Nanobody variants against a RelE/StbE family toxin

The target was an addiction module toxin of the RelE/StbE family, from Bacillota.

Target sequence: MKYKIRINPMAIADVQEIKTYIAEDNPEAAIQMGAVIYSKIENLADFPEMGVSLGAKINLKTDYRFLVCGAYLVFYKIEGEFVSVYRILNGARDYLTVLFSEESSEN

Starting nanobody, numbered sequentially along its chain: EVQLVESGGGLVQPGGSLTLSCAASGFTVSTANMAWYRQAPGKKRELVAYIKDDGGTLMMKSVKGRFTISRDNAKNSVYLQMNSLRAEDTAVYYCAAEDFSRMQEYWGQGTLVTVSS

Predicted complex (target, then binder):
Amino acid sequence: MKYKIRINPMAIADVQEIKTYIAEDNPEAAIQMGAVIYSKIENLADFPEMGVSLGAKINLKTDYRFLVCGAYLVFYKIEGEFVSVYRILNGARDYLTVLFSEESSEN
Amino acid sequence: EVQLVESGGGLVQPGGSLTLSCAASGFTVSTANMAWYRQAPGKKRELVAYIKDDGGTLMMKSVKGRFTISRDNAKNSVYLQMNSLRAEDTAVYYCAAEDFSRMQEYWGQGTLVTVSS
């Protein structure tokens, strides 16, 4: 079965931020990284479960799964016939705070 | 320093078998998801097989039943057993790791498999 890929506008913006950051030093590398990220996302159409359950890794109730692509984490969920990509964040930052800021915070 | 070193590629007849090996250093394969990808000339690189850190495996449909991925934590290595090889299996095969201790992906340099027919 082949899933349909949906990419959240925030994840599209995340890719643009990544490309802008890299392009300050190397514009060709920025283009390459963008292409590699999208290519890895395309694999999820055939292999939606290749990413790791985030909940299993951090012992938390969440439907997020993630892939590691270079230094970046691609956060997604399997939702019916869709794979929905929500965020693409550097693995060295506090990605849990960024990912769950609205969901984990009661303020 | 992280390295992934593939070996076991070569020329083989259709219907033949090969075992690819991927020796890892600088990280522990038991804390990673490990994968084999392949890229045929003029085509996009595609996922072939995947073994998760919990032991779960995924195989692309065209190789299911013919290929088996396995991991040997004591040797810090991953293997791809390829049986009933076909001409369309000709490609450079790459080992890749998603290391969760560093949240970093690593790649080997590839090993060529040629199935002549």

Every structure and outcome described here reflects a computer prediction of the complex, and none was measured at the bench.

The swap F100Y, in the binder's CDR3, was predicted to bind more weakly than the starting design, which served as the reference. F100 had rested against V52, K57, F66 and V68 of the target. Tyrosine retained these contacts except the one with V68, and the binder's E98 lost its hydrogen bond to the V68 backbone. The added hydroxyl was probably hard to accommodate on this largely nonpolar patch.

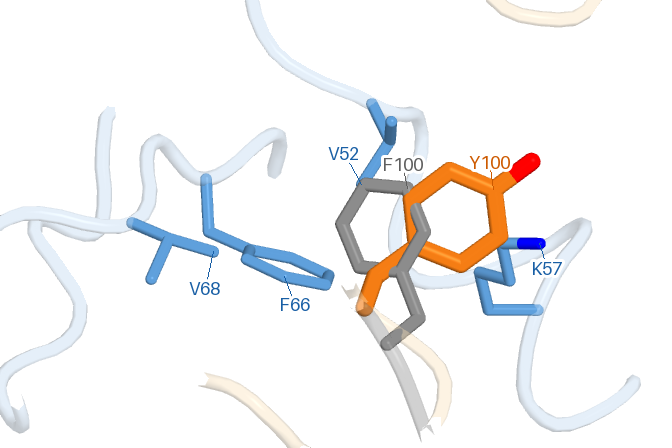
F100Y is shown with the old side chain in gray, the new one in orange, and target residues V52, K57, F66 and V68 in blue. Only one of the repeated predictions is pictured each time, with dashes for its possible hydrogen bonds; the discussion ignores those that don't recur across predictions.

With D53W in CDR2, the nanobody scored far below the reference. The aspartate had formed a salt bridge with the target's K57, whereas the tryptophan variant could not be placed reliably on the target. Loss of the negative charge, the bulk of the indole ring, or both may have been responsible.

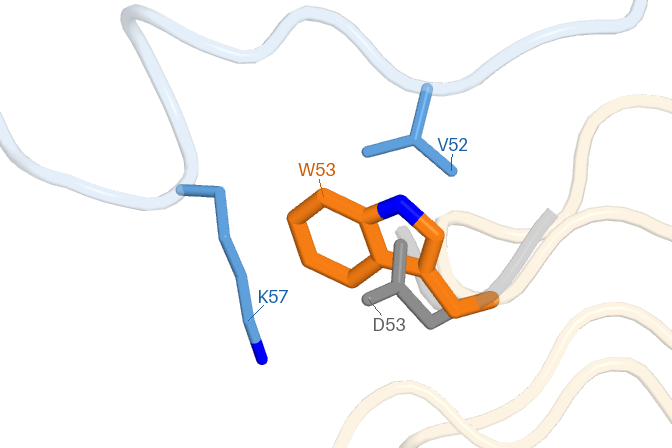
D53W is shown with target residues V52 and K57.

M103A, in CDR3, was expected to give a weaker binder. Methionine had lain against the target's strand residues F66 and L73; alanine touched L73 and G91 but no longer reached F66. Nearby, the binder's Q104 lost its hydrogen bond to the backbone of target G70, and its E105 lost contact with target V68. The long side chain may therefore have both covered a hydrophobic surface and steadied the adjoining loop.

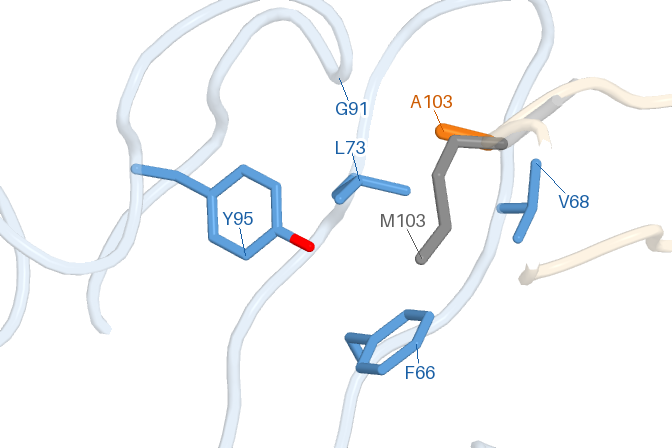
M103A is shown with target residues F66, V68, L73, G91 and Y95.

The CDR1 swap T31D scored above the reference and was carried forward. Neither threonine nor aspartate made a persistent contact with the target in these models, so the contacts did not explain the gain.

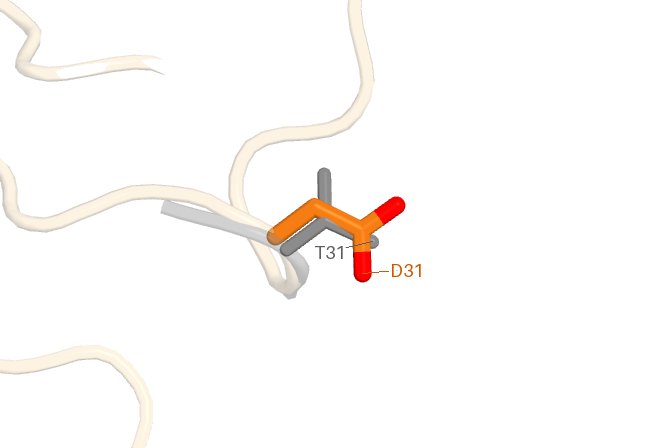
T31D is shown with no target residue close enough to be drawn.

E98Q, made in CDR3 of this new reference, was predicted to bind far more weakly. The glutamate had paired with K40 on a target helix, while also lying against target V68 and hydrogen bonding to its backbone. The variant yielded no dependable model of the complex. Because glutamine has nearly the size and shape of glutamate, the missing charge was the likeliest cause.

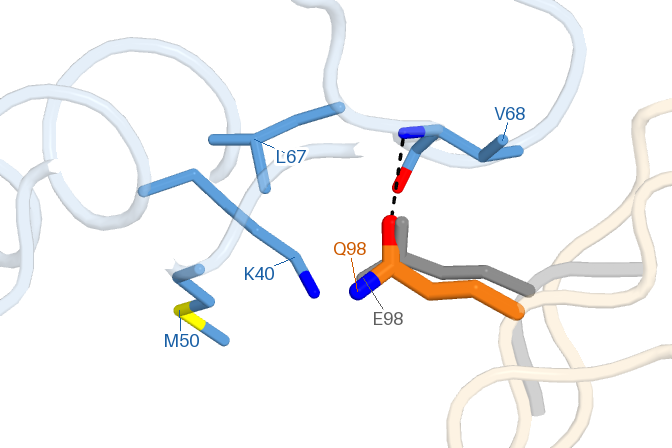
E98Q is shown with target residues K40, M50, L67 and V68.

A variant combining K52L in CDR2 with M103A in CDR3 scored far below the reference. The binder's K52 had donated a hydrogen bond to the backbone of target E49, although it also sat near the like charge of target R65, and M103 had covered target F66 and L73. Leucine would remove any repulsion, but it would remove the hydrogen bond too. The variant's binding geometry was too uncertain to interpret, and since M103A had already been unfavorable alone, the share due to K52L could not be established.

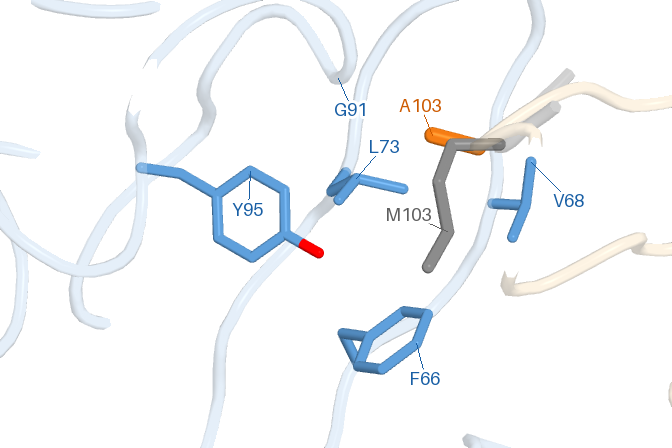
The M103A swap of this pair is shown with target residues F66, V68, L73, G91 and Y95.

The E98F variant was expected to be a far weaker binder than the reference. Phenylalanine could in principle cover the target's V68, but its side chain could supply neither the salt bridge to K40 nor the hydrogen bond to the V68 backbone. No convincing bound arrangement emerged. Taken with E98Q, this suggested that neither a neutral polar group nor a large hydrophobic one could stand in for the carboxylate.

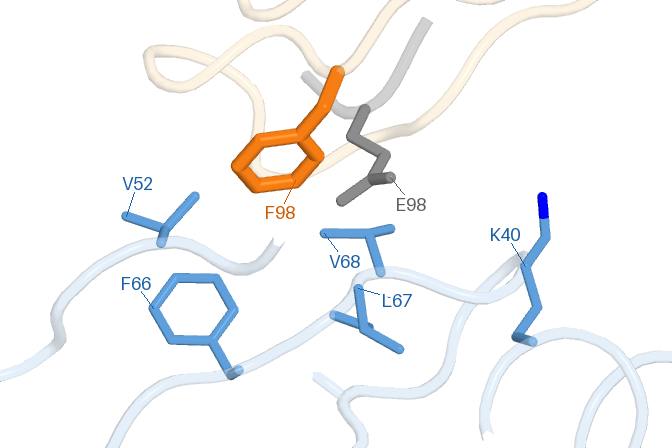
E98F is shown with target residues K40, V52, F66, L67 and V68.

N33L, in CDR1, was predicted to bind more tightly, and it joined T31D in the reference. Asparagine had only grazed M50 and V52 in a target loop, whereas leucine settled against M50, a sensible pairing of nonpolar side chains. The binder's CDR2 adjusted as well: Y50 gained contact with target F47, K52 gained a hydrogen bond to the backbone of target G51, and L58 lost contact with target M50. The benefit may have come from the leucine's own packing together with these neighboring shifts.

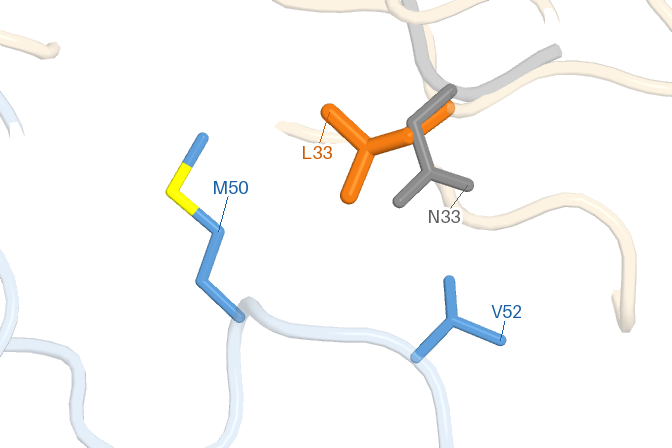
N33L is shown with target residues M50 and V52.

Together, V29I in CDR1 and L58V in CDR2 scored above the reference, and both were kept. Position 29 had no lasting contact with the target before or after, and position 58 touched target F47 as either leucine or valine. The differences appeared elsewhere in the binder. D31 now formed a salt bridge with target K57, K52 leaned against target M50, and Y50 regained a hydrogen bond to the M50 backbone that had been present in the starting design. A small reseating of the loops would account for this, although neither swap could be credited separately.

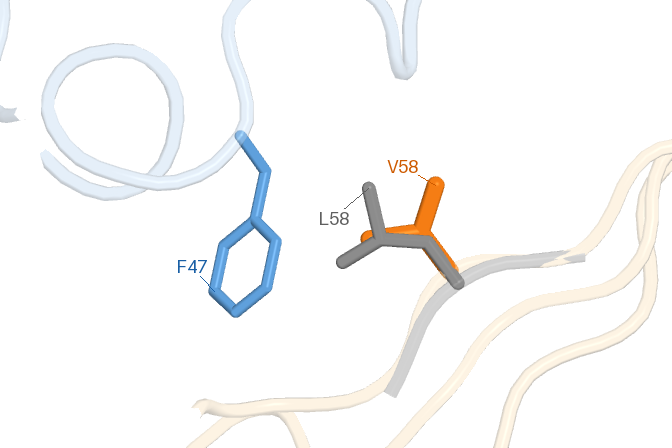
The L58V swap of this pair is shown with target residue F47.

Pairing F100M with E105A, both in CDR3, gave a variant predicted to bind far more weakly than the updated reference. F100 had occupied the patch formed by target V52, K57, F66 and V68. E105 had made a salt bridge with target K40, lain along V68, C69 and G70, and hydrogen bonded to the G70 backbone through both its side chain and its main chain. The variant had no well-defined position on the target. An aromatic ring and a charge were removed at once, so their costs could not be separated.

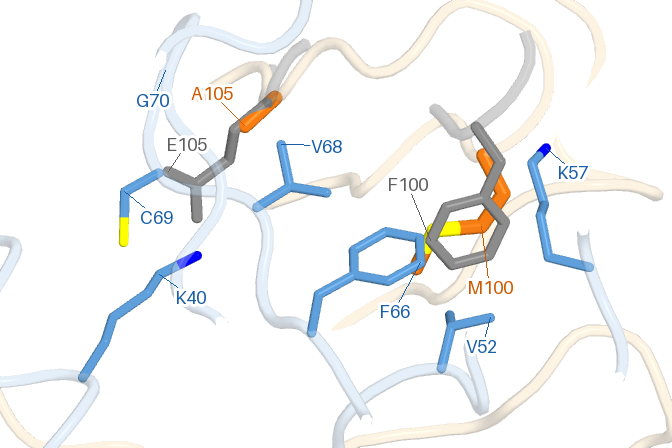
F100M and E105A are shown with target residues K40, V52, K57, F66, V68, C69 and G70.

Y50M, in the binder's CDR2, scored far below the reference. The tyrosine had pressed against the target's F47 and M50 and hydrogen bonded to the backbone of the latter. With methionine in its place, the complex could not be modelled with confidence. One possible reading was that a flexible, unbranched side chain fitted this target loop poorly despite being hydrophobic.

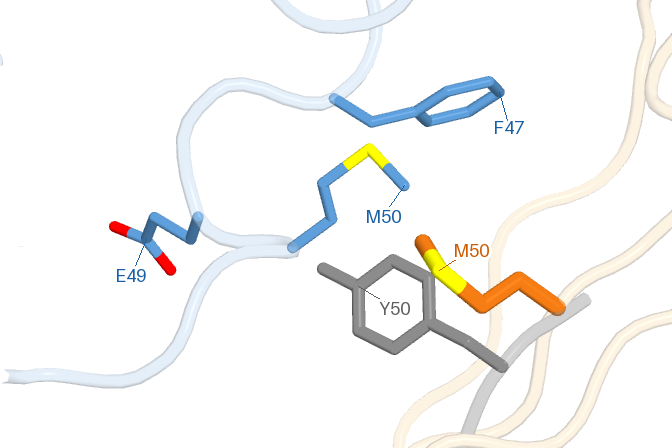
The binder's Y50M is shown with the target's F47, E49 and M50.

A far weaker binder was expected from E105H. The glutamate's salt bridge to target K40 and its contacts from V68 to G70 gave way to a prediction too uncertain to yield contacts. Histidine is mostly uncharged at neutral pH, and its ring differs from glutamate in reach and shape. It probably could not serve both the lysine and the G70 backbone as the carboxylate had.

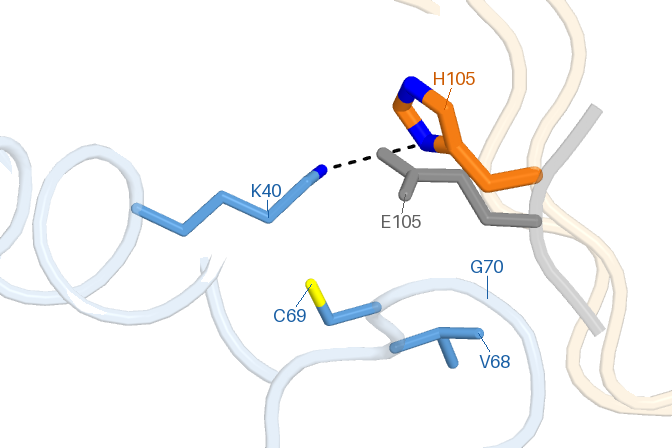
E105H is shown with target residues K40, V68, C69 and G70.

The M103V variant scored far below the reference. Like alanine before it, valine touched the target's L73 and G91 and gave up F66. The losses extended across the interface: the binder's D31 no longer paired with target K57, its framework residue M60 left target F47, and its Q104 lost the hydrogen bond to target G70. Both replacements at 103 were nonpolar but shorter than methionine, which suggested that reaching F66 mattered.

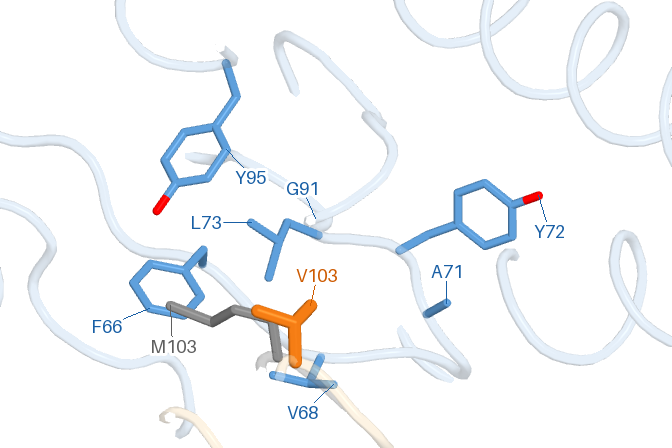
M103V is shown with target residues F66, V68, A71, Y72, L73, G91 and Y95.

E98Q was tried again, now on the reference that also carried N33L, V29I and L58V, and was predicted to bind far more weakly. This time the contacts could be read. Glutamine still lay against target V68 and hydrogen bonded to its backbone, but the salt bridge to target K40 was gone. The binder's Y37 picked up a hydrogen bond to that lysine, while its M60 lost contact with target F47. The result strengthened the inference that charge mattered at 98, since a neutral partner for K40 apparently did not compensate.

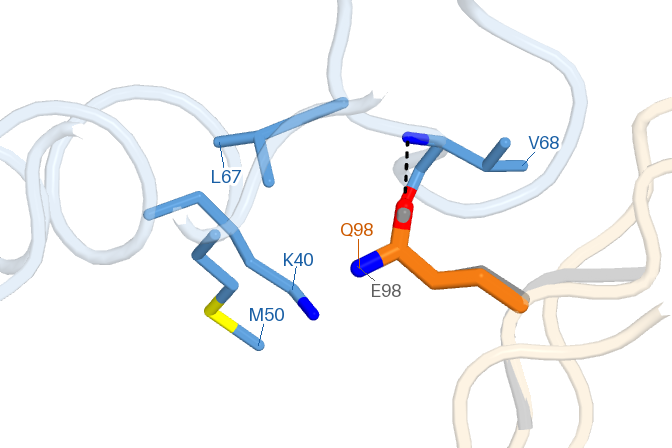
E98Q is shown in this background with target residues K40, M50, L67 and V68.

Y50L scored about level with the reference, which was left unchanged. Leucine stayed against the target's M50 but lacked the tyrosine's backbone hydrogen bond and its contact with target F47. Meanwhile the binder's K52 gained contact with target V52, and its L33 lost contact with target M50. Neither the aromatic ring nor the hydroxyl thus seemed essential. Branched leucine may have filled the space better than methionine did, though the contacts did not settle why the two differed so much.

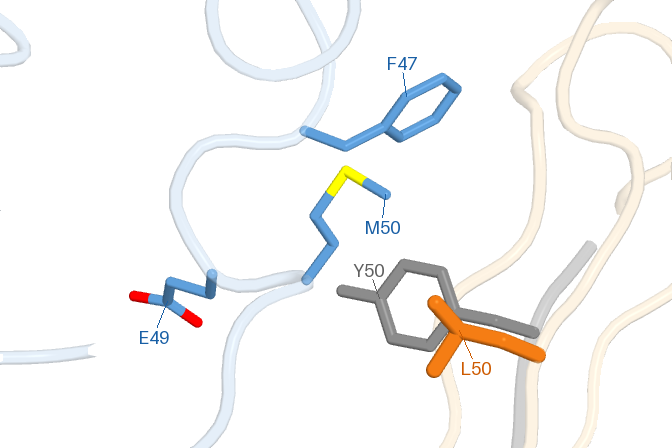
Y50L is shown with target residues F47, E49 and M50.

With F100W, the nanobody was expected to be a far weaker binder. Tryptophan kept the phenylalanine's contacts with target V52, K57 and F66 but lost V68, just as tyrosine had. That both larger aromatic side chains gave up the same contact suggested a site closely matched to a plain phenyl ring.

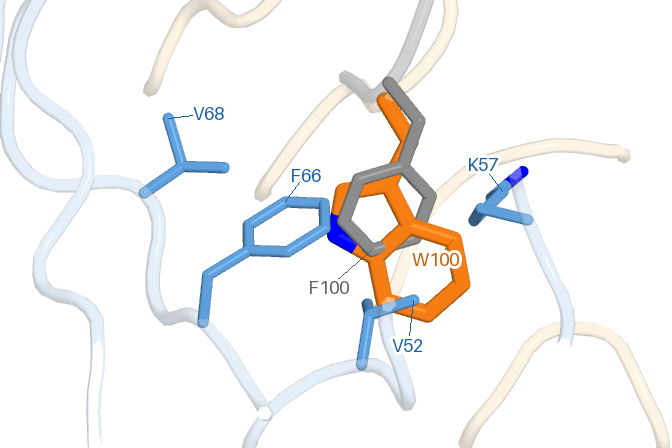
F100W is shown with target residues V52, K57, F66 and V68.

The best design in the series carried V29I, T31D, N33L and L58V. It scored far above the starting nanobody, and its interface was predicted with confidence.

Final sequence: EVQLVESGGGLVQPGGSLTLSCAASGFTISDALMAWYRQAPGKKRELVAYIKDDGGTVMMKSVKGRFTISRDNAKNSVYLQMNSLRAEDTAVYYCAAEDFSRMQEYWGQGTLVTVSS

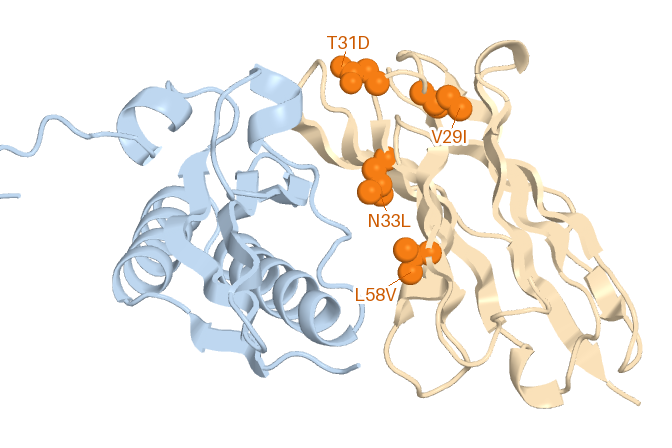
The whole final complex is shown with the target in pale blue, the binder in pale orange, and the side chains that differ from the start as orange spheres.

Overall, the predictions favored a binder that met the target's lysines with acidic side chains and its hydrophobic patches with closely fitted nonpolar ones. In CDR3, this meant glutamates at 98 and 105 to share target K40 and bond to the backbone at V68 and G70, phenylalanine at 100 against target V52, F66 and V68, and methionine at 103 to span target F66 and L73. Aspartates at 53 and 31 paired with target K57, although the latter was favored before that contact appeared.

Against the target loop bearing F47 and M50, the models preferred leucine to asparagine at binder position 33 and accepted tyrosine or leucine at 50, while isoleucine at 29 and valine at 58 were supported only as a pair. They disfavored replacing the acids at 53, 98 or 105, enlarging the aromatic side chain at 100, shortening the side chain at 103, and placing methionine at 50.